Researcher: The target is an archaeal LysR family transcriptional regulator, possibly just one domain of it. Its sequence is: MKLKPKFKLWLEMDGKPIIGEGKADLLMEIYETGSLSAAARNLNISYRHAHEMVSELNERCGMEIIATEVGGASGGGTRLTKKGRKLVESYLAMKDGLENWLESQTI

The binder is a nanobody, numbered sequentially rather than by an antibody scheme, and it starts as: QVQLQESGGGLVQAGGSLRLSCAASGSIHFLNKMGWYRQAPGKQRELLASITPGGITNYADSVKDRFTISRDNAKNTVYLQINSLKPEDTAVYYCNSRIYRPFGGKIDYWGQGTQVTVSS

In silico complex, binder last:
Amino acid sequence: MKLKPKFKLWLEMDGKPIIGEGKADLLMEIYETGSLSAAARNLNISYRHAHEMVSELNERCGMEIIATEVGGASGGGTRLTKKGRKLVESYLAMKDGLENWLESQTI
Amino acid sequence: QVQLQESGGGLVQAGGSLRLSCAASGSIHFLNKMGWYRQAPGKQRELLASITPGGITNYADSVKDRFTISRDNAKNTVYLQINSLKPEDTAVYYCNSRIYRPFGGKIDYWGQGTQVTVSS
């Protein structure tokens, strides 16, 4: 039997969860698609759930991590703010560091 | 698809310095973390340093006081300044570009490598 260790990582601020794997995936899909509904479909979650995740993230951070543009000639959209891009970068950098450390360990 | 071209390697005396460059071209992603690895003969490839587009860096403990990674996003180029070189730093140095995907996915692109040889 060969077991491979895994972990779950989330970042907190003032004792409140901010971002884990699910919210990081959502931010990545928002960047790729420019659309909250498309991001939700790609992640196989409801639009309502994705909207709740966005609202919670903005509220807990006390700033706009995700911004929504009201429709126009080309339609509305959803984008990561500069702080949103930095947040997902920080999460993934930490996750990579932990994964690299785990690969050097034996069970 | 991302193509990577390293440059700046060569022969240098111990105590010397080199600046390695890696130019990236193709489909550049905002989560495109770039990094430098090296591989000496008979050894495994090891991560030396990485940098995100937003400037978040990570260094291997063995090199963090001597090596500095930096990034020019306008040129899609990363640099590795390698100072106080020792014979044990002799290796092929590889540039890496990593793109994160949902569900823990990663796509890695590698350059061809540039030889760094440090004489005693």
């Amino acid at each position: 039997m060969k077991l491979k260790p895994k972990f779950k990582l989330w970042l907190e601020m003032d004792g409140k969860p901010i971002i884990g794997e699910g919210k990081a995936d959502l931010l990545m899909e928002i960047y790729e698609t420019g659309s909250l509904s498309a991001a939700a479909r790609n992640l196989n979650i409801s639009y309502r759930h994705a909207h709740e995740m966005v609202s919670e993230l903005n509220e807990r951070c006390g700033m706009e991590i995700i911004a929504t543009e009201v429709g126009g000639a080309s339609g509305g959209g959803t984008r990561l703010t500069k702080k949103g891009r930095k947040l997902v970068e920080s999460y993934l950098a930490m996750k990579d560091g932990l994964e690299n450390w785990l690969e050097s360990q034996t069970i | 698809q991302v193509q990577l071209q390293e440059s700046g390697g060569g022969l240098v005396q111990a105590g010397g310095s080199l600046r390695l460059s890696c130019a990236a071209s193709g489909s550049i992603h905002f989560l495109n973390k770039m990094g430098w690895y090296r591989q000496a003969p008979g050894k495994q490839r090891e991560l030396l340093a990485s940098i995100t587009p937003g400037g978040i860096t990570n260094y291997a403990d063995s090199v963090k006081d001597r090596f500095t990674i930096s990034r020019d996003n306008a040129k899609n180029t990363v640099y590795l300044q390698i100072n106080s070189l020792k014979p044990e730093d002799t290796a092929v140095y590889y540039c890496n570009s990593r793109i994160y995907r949902p569900f823990g996915g990663k796509i890695d692109y590698w350059g061809q490598g540039t030889q760094v040889t440090v004489s005693s």

What is the site like?

Modeller: It is helical, mixing acidic residues such as Asp25, Glu89 and Asp96 with the less polar Met28, Tyr31, Val88 and Leu92. All three CDR loops reach it. The structures and binding effects here are computed, not measured, and may be mistaken.

Researcher: What happens with P102G and K106N in CDR3?

Modeller: This mutant ranks far lower than the starting design, and its placement becomes uncertain. Pro102 rests against the target's Asp25 and Glu29, while Lys106 forms salt bridges with its Asp96 and Glu99. Glycine may loosen the loop and asparagine removes the charge, but their effects can't be separated.

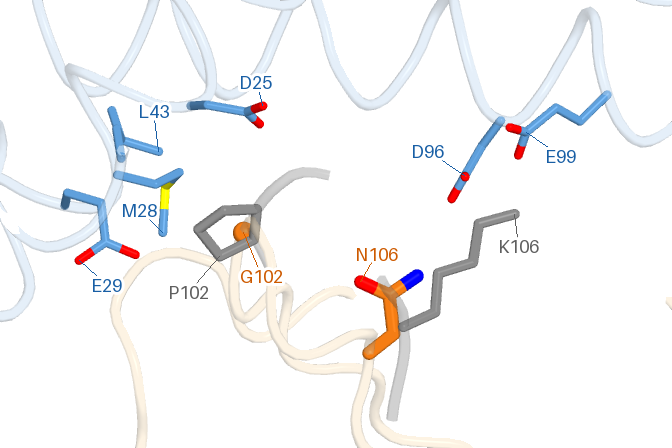
P102G and K106N near Asp25, Glu29, Asp96 and Glu99, with old side chains gray, new ones orange and target residues blue. Throughout, dashed lines are the polar contacts of just the one model drawn; the text follows the consensus of the predictions, so the two can differ.

Researcher: And P102N alone?

Modeller: It is predicted to bind worse. Asn102 gives up the target's Asp25, touches Met28 and hydrogen bonds to Glu29. Over in CDR1, Phe30 loses the target's Leu80 and Leu31 loses Glu89. Proline's rigidity may matter more than an added polar contact.

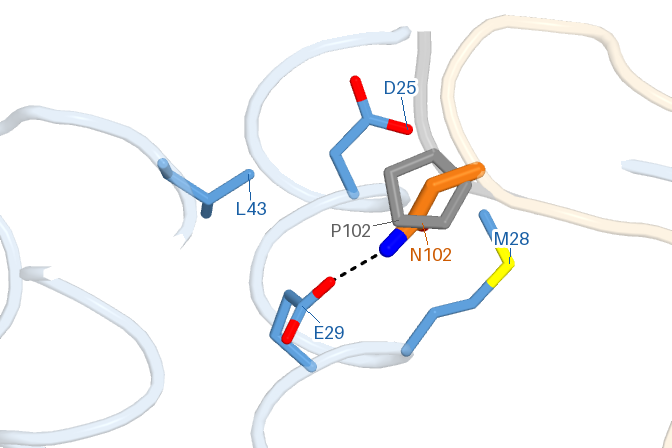
P102N with the target's Asp25, Met28, Glu29 and Leu43.

Researcher: What about H29S in CDR1 with Y100F in CDR3?

Modeller: The modelled interface improves greatly, making this the best design so far, and both changes carry forward. Ser29 keeps histidine's contact with the target's Tyr31 but drops its hydrogen bond to Glu32. Phe100 still lies against Leu92 and Asp96, without tyrosine's hydrogen bond to Asp96. Losing two hydrogen bonds doesn't explain a gain, and neither change can claim it alone.

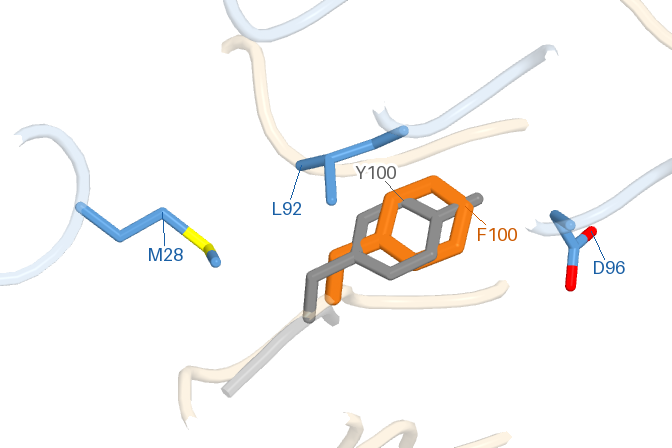
Y100F with the target's Met28, Leu92 and Asp96.

Researcher: How does R98N in CDR3 fare on that design?

Modeller: It is predicted to be very harmful, leaving no reliable binding position. Arg98 forms a salt bridge with the target's Asp96, and the shorter, neutral asparagine probably cannot stand in for it.

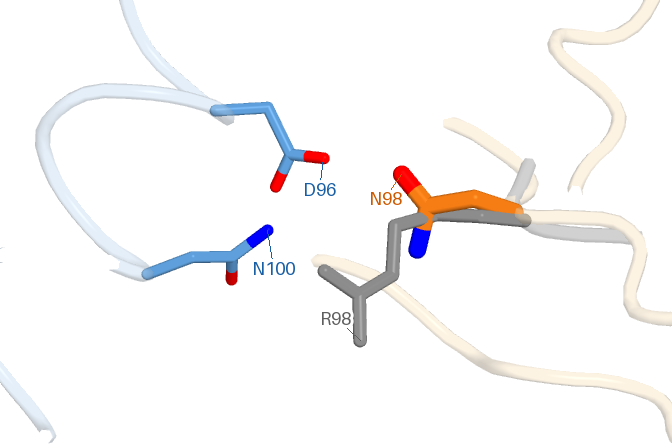
R98N laid onto the earlier pose, near the target's Asp96 and Asn100.

Researcher: And G104S, further along that loop?

Modeller: It is predicted to be harmless, ranking about level with the best design so far, and isn't kept. Gly104 only grazes the target's Glu21 and Lys95, whereas serine hydrogen bonds to both. Such bonds may merely replace ones made with water.

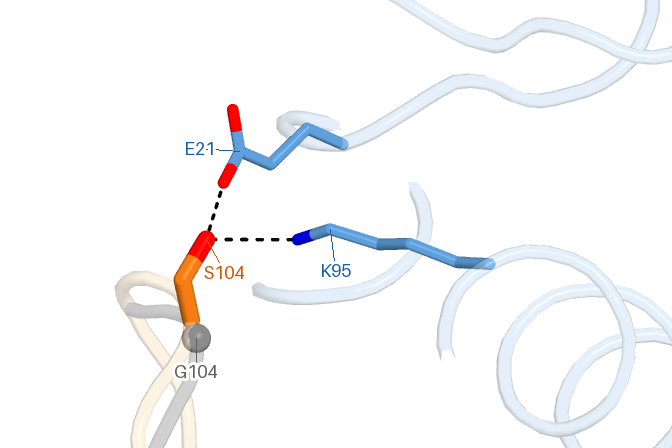
G104S with the target's Glu21 and Lys95.

Researcher: What do F100L and F103L do together?

Modeller: They are predicted to diminish binding sharply, and the nanobody has no dependable placement. Phe100 covers the target's Leu92 and Asp96; Phe103 leans on Leu43 and makes a backbone hydrogen bond to Asp25. Leucine is still hydrophobic, so one or both positions may need the broad, flat ring.

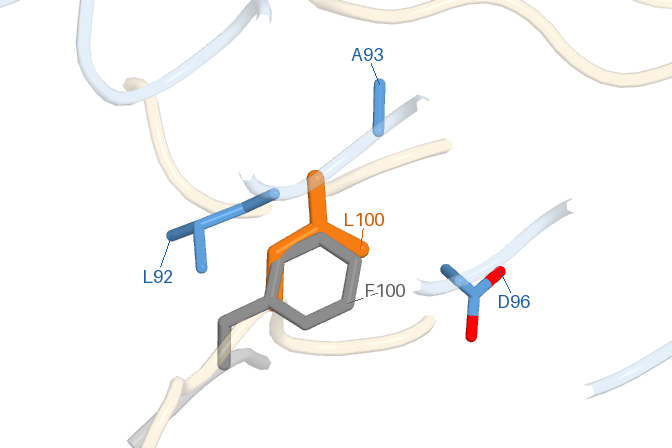
F100L with the target's Leu92, Ala93 and Asp96.

Researcher: What about S29F in CDR1?

Modeller: That mutant ranks much lower, with no trustworthy pose. Ser29 sits against the target's Tyr31. Histidine is accommodated here in the starting design, but the larger, nonpolar phenyl ring may crowd the spot or disturb the loop.

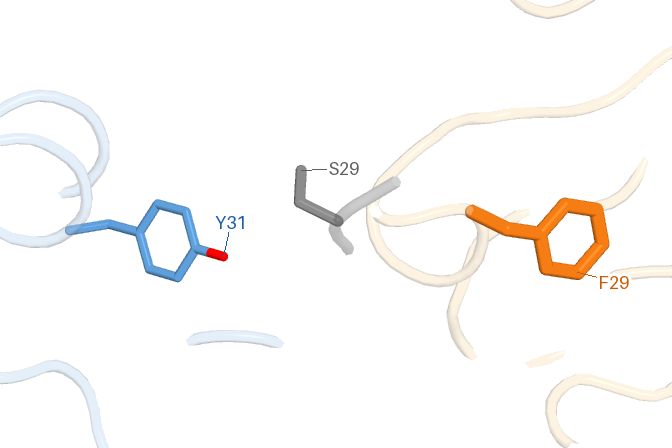
S29F laid onto the earlier pose, beside the target's Tyr31.

Researcher: How about T52P in CDR2?

Modeller: The modelled interface deteriorates. Thr52 hydrogen bonds to the target's Glu89, while proline, lacking a hydroxyl, only brushes Asp96. The binder seems to shift: its Lys33 gains packing with Asp96 and its Pro53 with Leu92, but Gly54 loses its bond to Glu89, Ile56 leaves Ser90, and Arg98 loses its salt bridge. Threonine may help hold the whole arrangement in register.

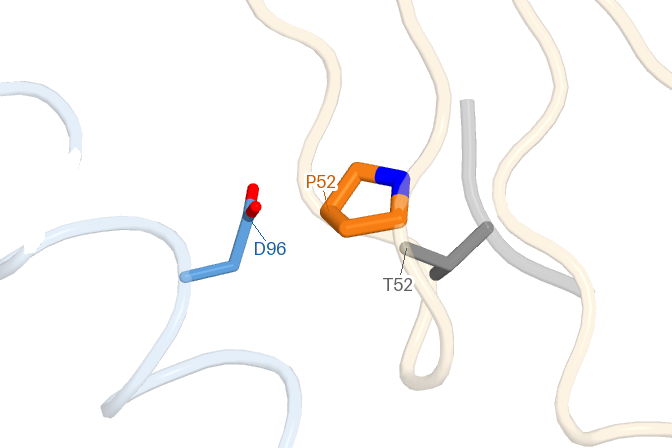
T52P near the target's Asp96, with the old binder laid onto the new pose.

Researcher: And T52V with F100V?

Modeller: The pair is predicted to bind far worse, and no convincing complex emerges. Valine has threonine's shape but cannot hydrogen bond to the target's Glu89. At binder position 100, it offers much less surface than phenylalanine to Leu92 and Asp96. Either loss could be responsible.

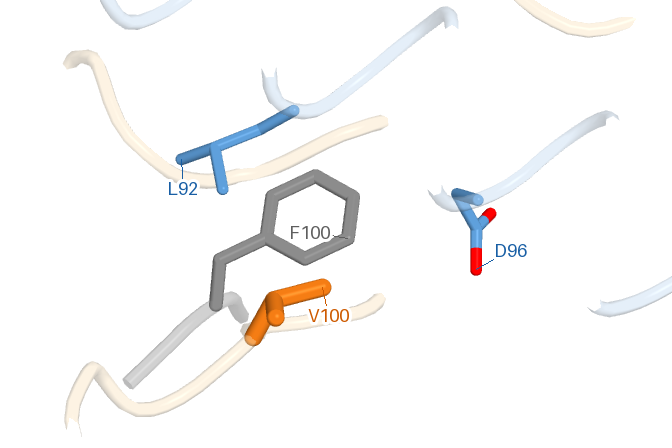
F100V laid onto the earlier pose, near the target's Leu92 and Asp96.

Researcher: What does F30G do in CDR1?

Modeller: It ranks about the same, so the best design so far keeps phenylalanine. That ring contacts the target's Tyr31, Arg85 and Val88, while glycine just skims Tyr31 and Glu32. The binder's neighbouring Leu31 picks up Tyr31 and Arg85, and its Lys33 gains packing with Asp96, which may compensate.

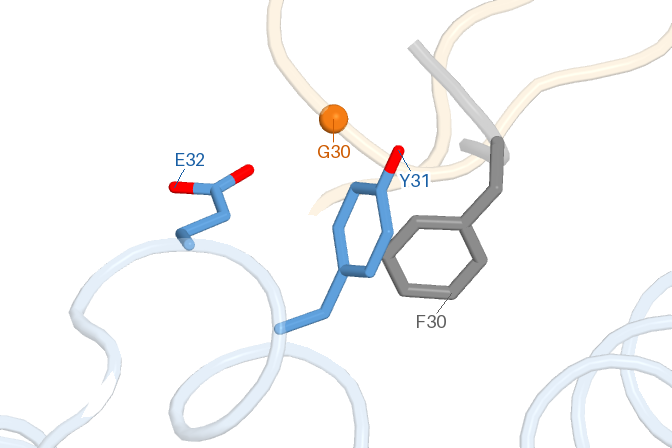
F30G near the target's Tyr31 and Glu32, with the old binder laid onto the new pose.

Researcher: What about T52E in CDR2 with R101L in CDR3?

Modeller: Predicted binding is greatly diminished, and the pose is unresolved. The first change replaces a hydrogen bond donor to the target's Glu89 with a like charge. The second removes Arg101's salt bridge with the target's Glu32. Both look ill suited to an acidic surface, though their shares are unknown.

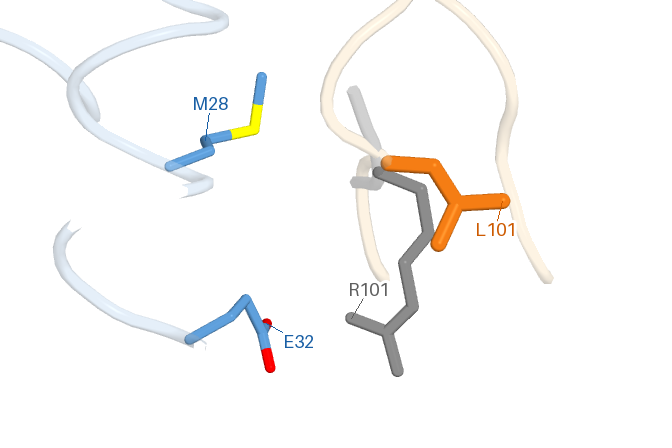
R101L laid onto the earlier pose, near the target's Met28 and Glu32.

Researcher: And F30T with G54N?

Modeller: This mutant also ranks far lower, without a settled position. Phe30 lies against the target's Tyr31, Arg85 and Val88, and the backbone of Gly54 in CDR2 hydrogen bonds to Lys86 and Glu89. Since losing the ring is tolerated in F30G, suspicion falls on Asn54 crowding that close approach, but threonine isn't cleared.

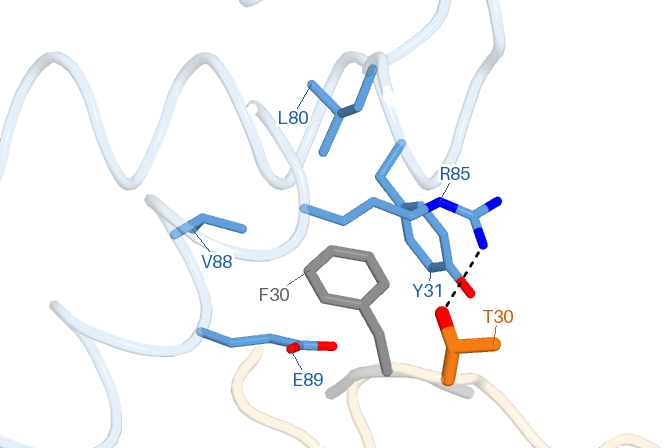
F30T with the target's Tyr31, Leu80, Arg85, Val88 and Glu89.

Researcher: How do S29A and G54R fare?

Modeller: Together they are predicted to be severely harmful, and the placement is again unclear. Alanine removes the serine hydroxyl beside the target's Tyr31. Arginine puts a long, positive side chain where glycine's backbone meets the target's Lys86 and Glu89. Crowding or repulsion from Lys86 is plausible, though alanine may contribute.

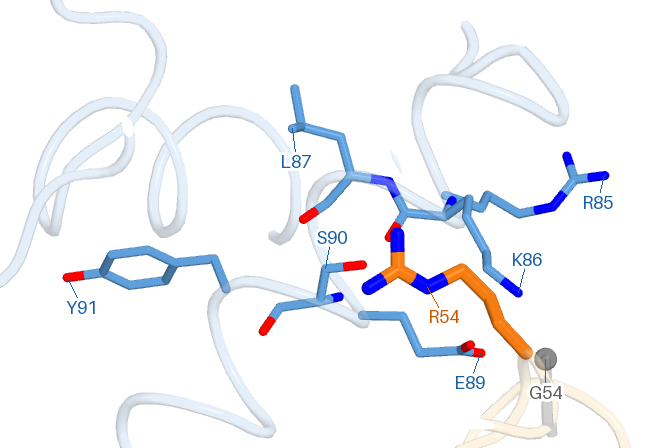
G54R laid onto the earlier pose, beside the target's helix from Arg85 to Tyr91.

Researcher: What about R98Y?

Modeller: It is predicted to bind much worse, with no credible pose. Tyrosine is large and can donate a hydrogen bond, but it cannot form arginine's salt bridge with the target's Asp96. Together with R98N, this suggests that the positive charge matters.

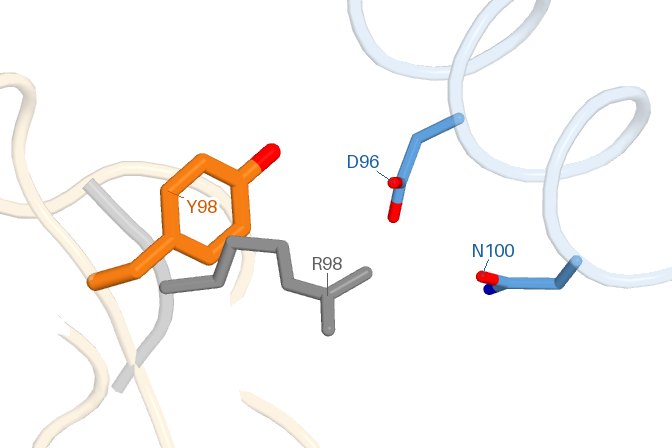
R98Y laid onto the earlier pose, near the target's Asp96 and Asn100.

Researcher: And K33Y in CDR1 with G54H?

Modeller: The modelled interface deteriorates badly. Tyr33 trades lysine's salt bridge with the target's Asp96 for packing and a hydrogen bond. His54 holds no consistent contact, so glycine's backbone bonds to Lys86 and Glu89 are gone, and the binder's Ile56 loses Ser90. Lost charge, a displaced CDR2 or both could account for it.

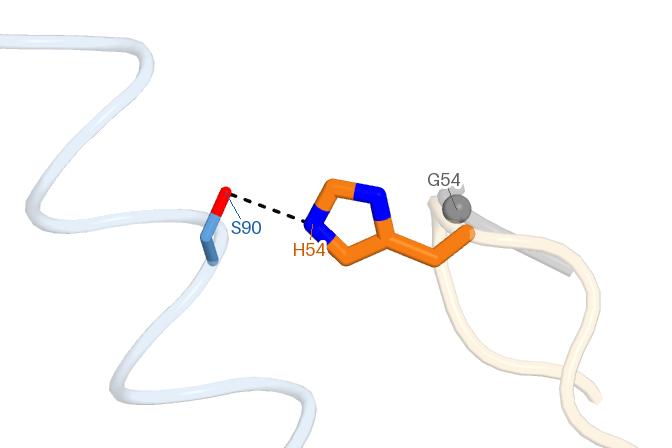
G54H near the target's Ser90, with the old binder laid onto the new pose.

Researcher: What does P53F in CDR2 do?

Modeller: It is predicted to boost binding and carries forward into the new best design so far. Either residue makes only glancing contact with the target's Glu89, so direct contacts don't explain it. Elsewhere, the binder's Leu31 gains the target's Tyr31, and Phe103 replaces Pro102 against Asp25. Removing proline might let the loops settle differently.

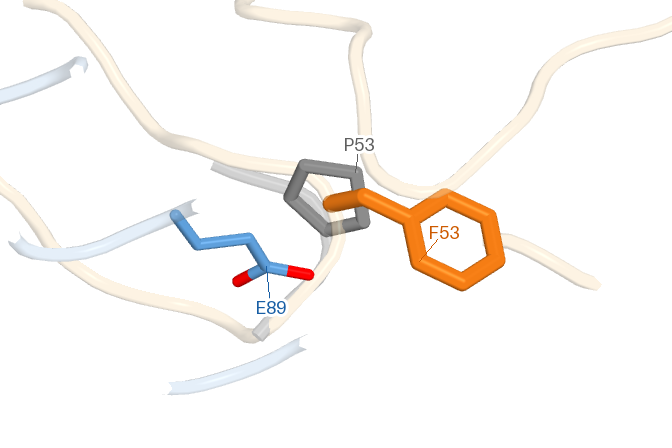
P53F beside the target's Glu89.

Researcher: How does F30Y compare with that?

Modeller: It ranks lower. Phe30 here touches the target's Tyr31, Leu80, Arg85 and Val88, but tyrosine keeps only Tyr31 and Arg85. Packing against Asp25 also passes back from Phe103 to Pro102. Since glycine is tolerated earlier, the trouble may lie in fitting a hydroxyl near Leu80 and Val88, more than in lost contact.

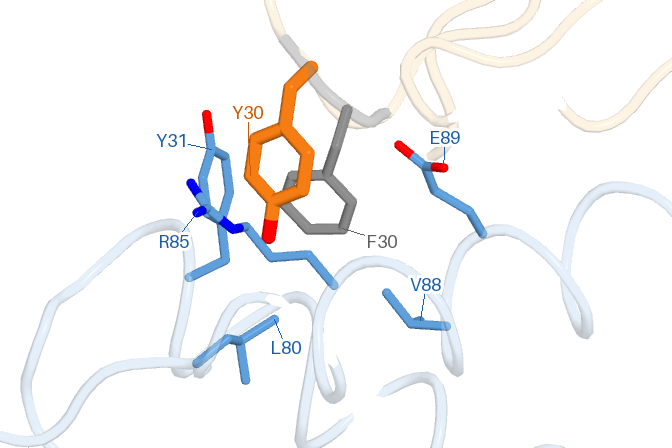
F30Y with the target's Tyr31, Leu80, Arg85, Val88 and Glu89.

Researcher: What about I56R in CDR2 with F100Y?

Modeller: The combination is predicted to be harmful. Ile56 rests on the target's Ser90, which arginine hardly reaches. Tyr100 keeps Leu92 and Asp96 and restores the hydrogen bond to Asp96, while Pro102 again takes over Asp25 from Phe103. This agrees with the earlier hint that the hydroxyl is unnecessary, but the lost isoleucine packing could equally explain the drop.

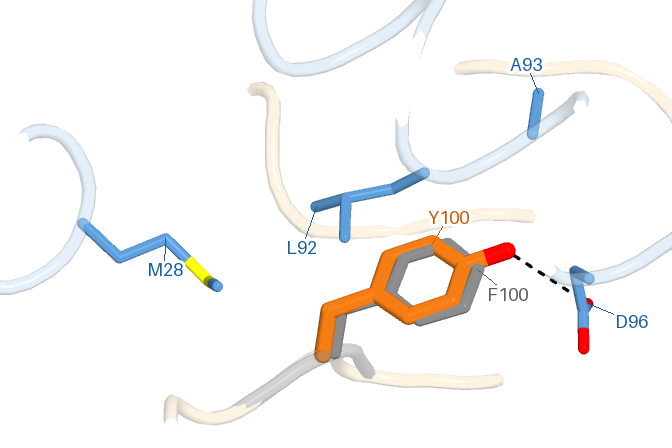
F100Y with the target's Met28, Leu92, Ala93 and Asp96.

Researcher: And L31I in CDR1 with G54S?

Modeller: This mutant is predicted to bind better, and both changes are kept. The binder's Leu31 touches the target's Met28 and Tyr31; isoleucine adds Arg85, Val88 and Leu92. Ser54 keeps the backbone bond to Glu89, adds a side-chain hydrogen bond to it and packs against Lys86. The binder's Phe53 gains Arg85 and Pro102 regains Asp25, while Phe30 leaves Tyr31, Leu80 and Arg85 for Glu32. Fuller hydrophobic packing and a small donor both look suitable, but neither is isolated.

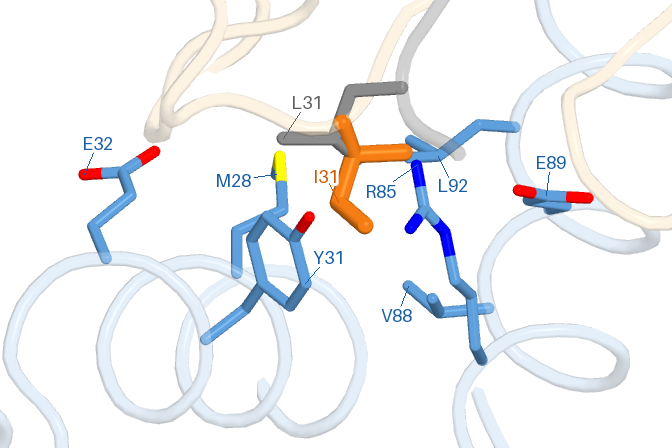
L31I with the target's Met28, Tyr31, Arg85, Val88 and Leu92.

Researcher: Which design is best overall?

Modeller: That one, carrying H29S, L31I, P53F, G54S and Y100F. It ranks far higher than the start, and its predicted interface is confident. Its sequence is: QVQLQESGGGLVQAGGSLRLSCAASGSISFINKMGWYRQAPGKQRELLASITFSGITNYADSVKDRFTISRDNAKNTVYLQINSLKPEDTAVYYCNSRIFRPFGGKIDYWGQGTQVTVSS

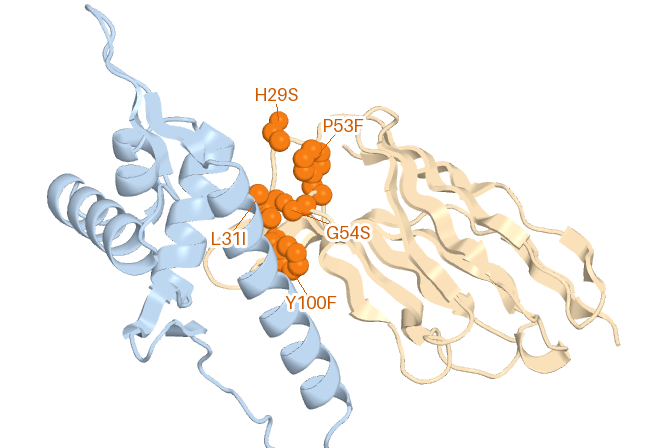
The whole final complex, with the target pale blue, the binder pale orange and side chains that differ from the start as orange spheres.

Researcher: So what does this target want from a binder?

Modeller: The predictions favor positive side chains facing its acidic residues. The clearest case is Arg98 against the target's Asp96. The binder's Lys33 and Lys106 also pair with Asp96, Lys106 with Glu99, and Arg101 with Glu32, though these three are only changed in combinations.

Between the charges, they favor hydrophobic packing: the binder's Ile31 among Met28, Tyr31, Val88 and Leu92, aromatic rings at 100 and 103 against Leu92 and Leu43, and a rigid Pro102. In CDR2, the favored arrangement has small hydroxyl side chains at 52 and 54 bonding to the target's Glu89, phenylalanine at 53, and Ile56 against Ser90.

They argue against neutral replacements for Arg98, phenylalanine at 29, tyrosine at 30, proline at 52 and, less certainly, anything larger than serine at 54. An extra hydrogen bond is not enough by itself, as positions 102 and 104 show.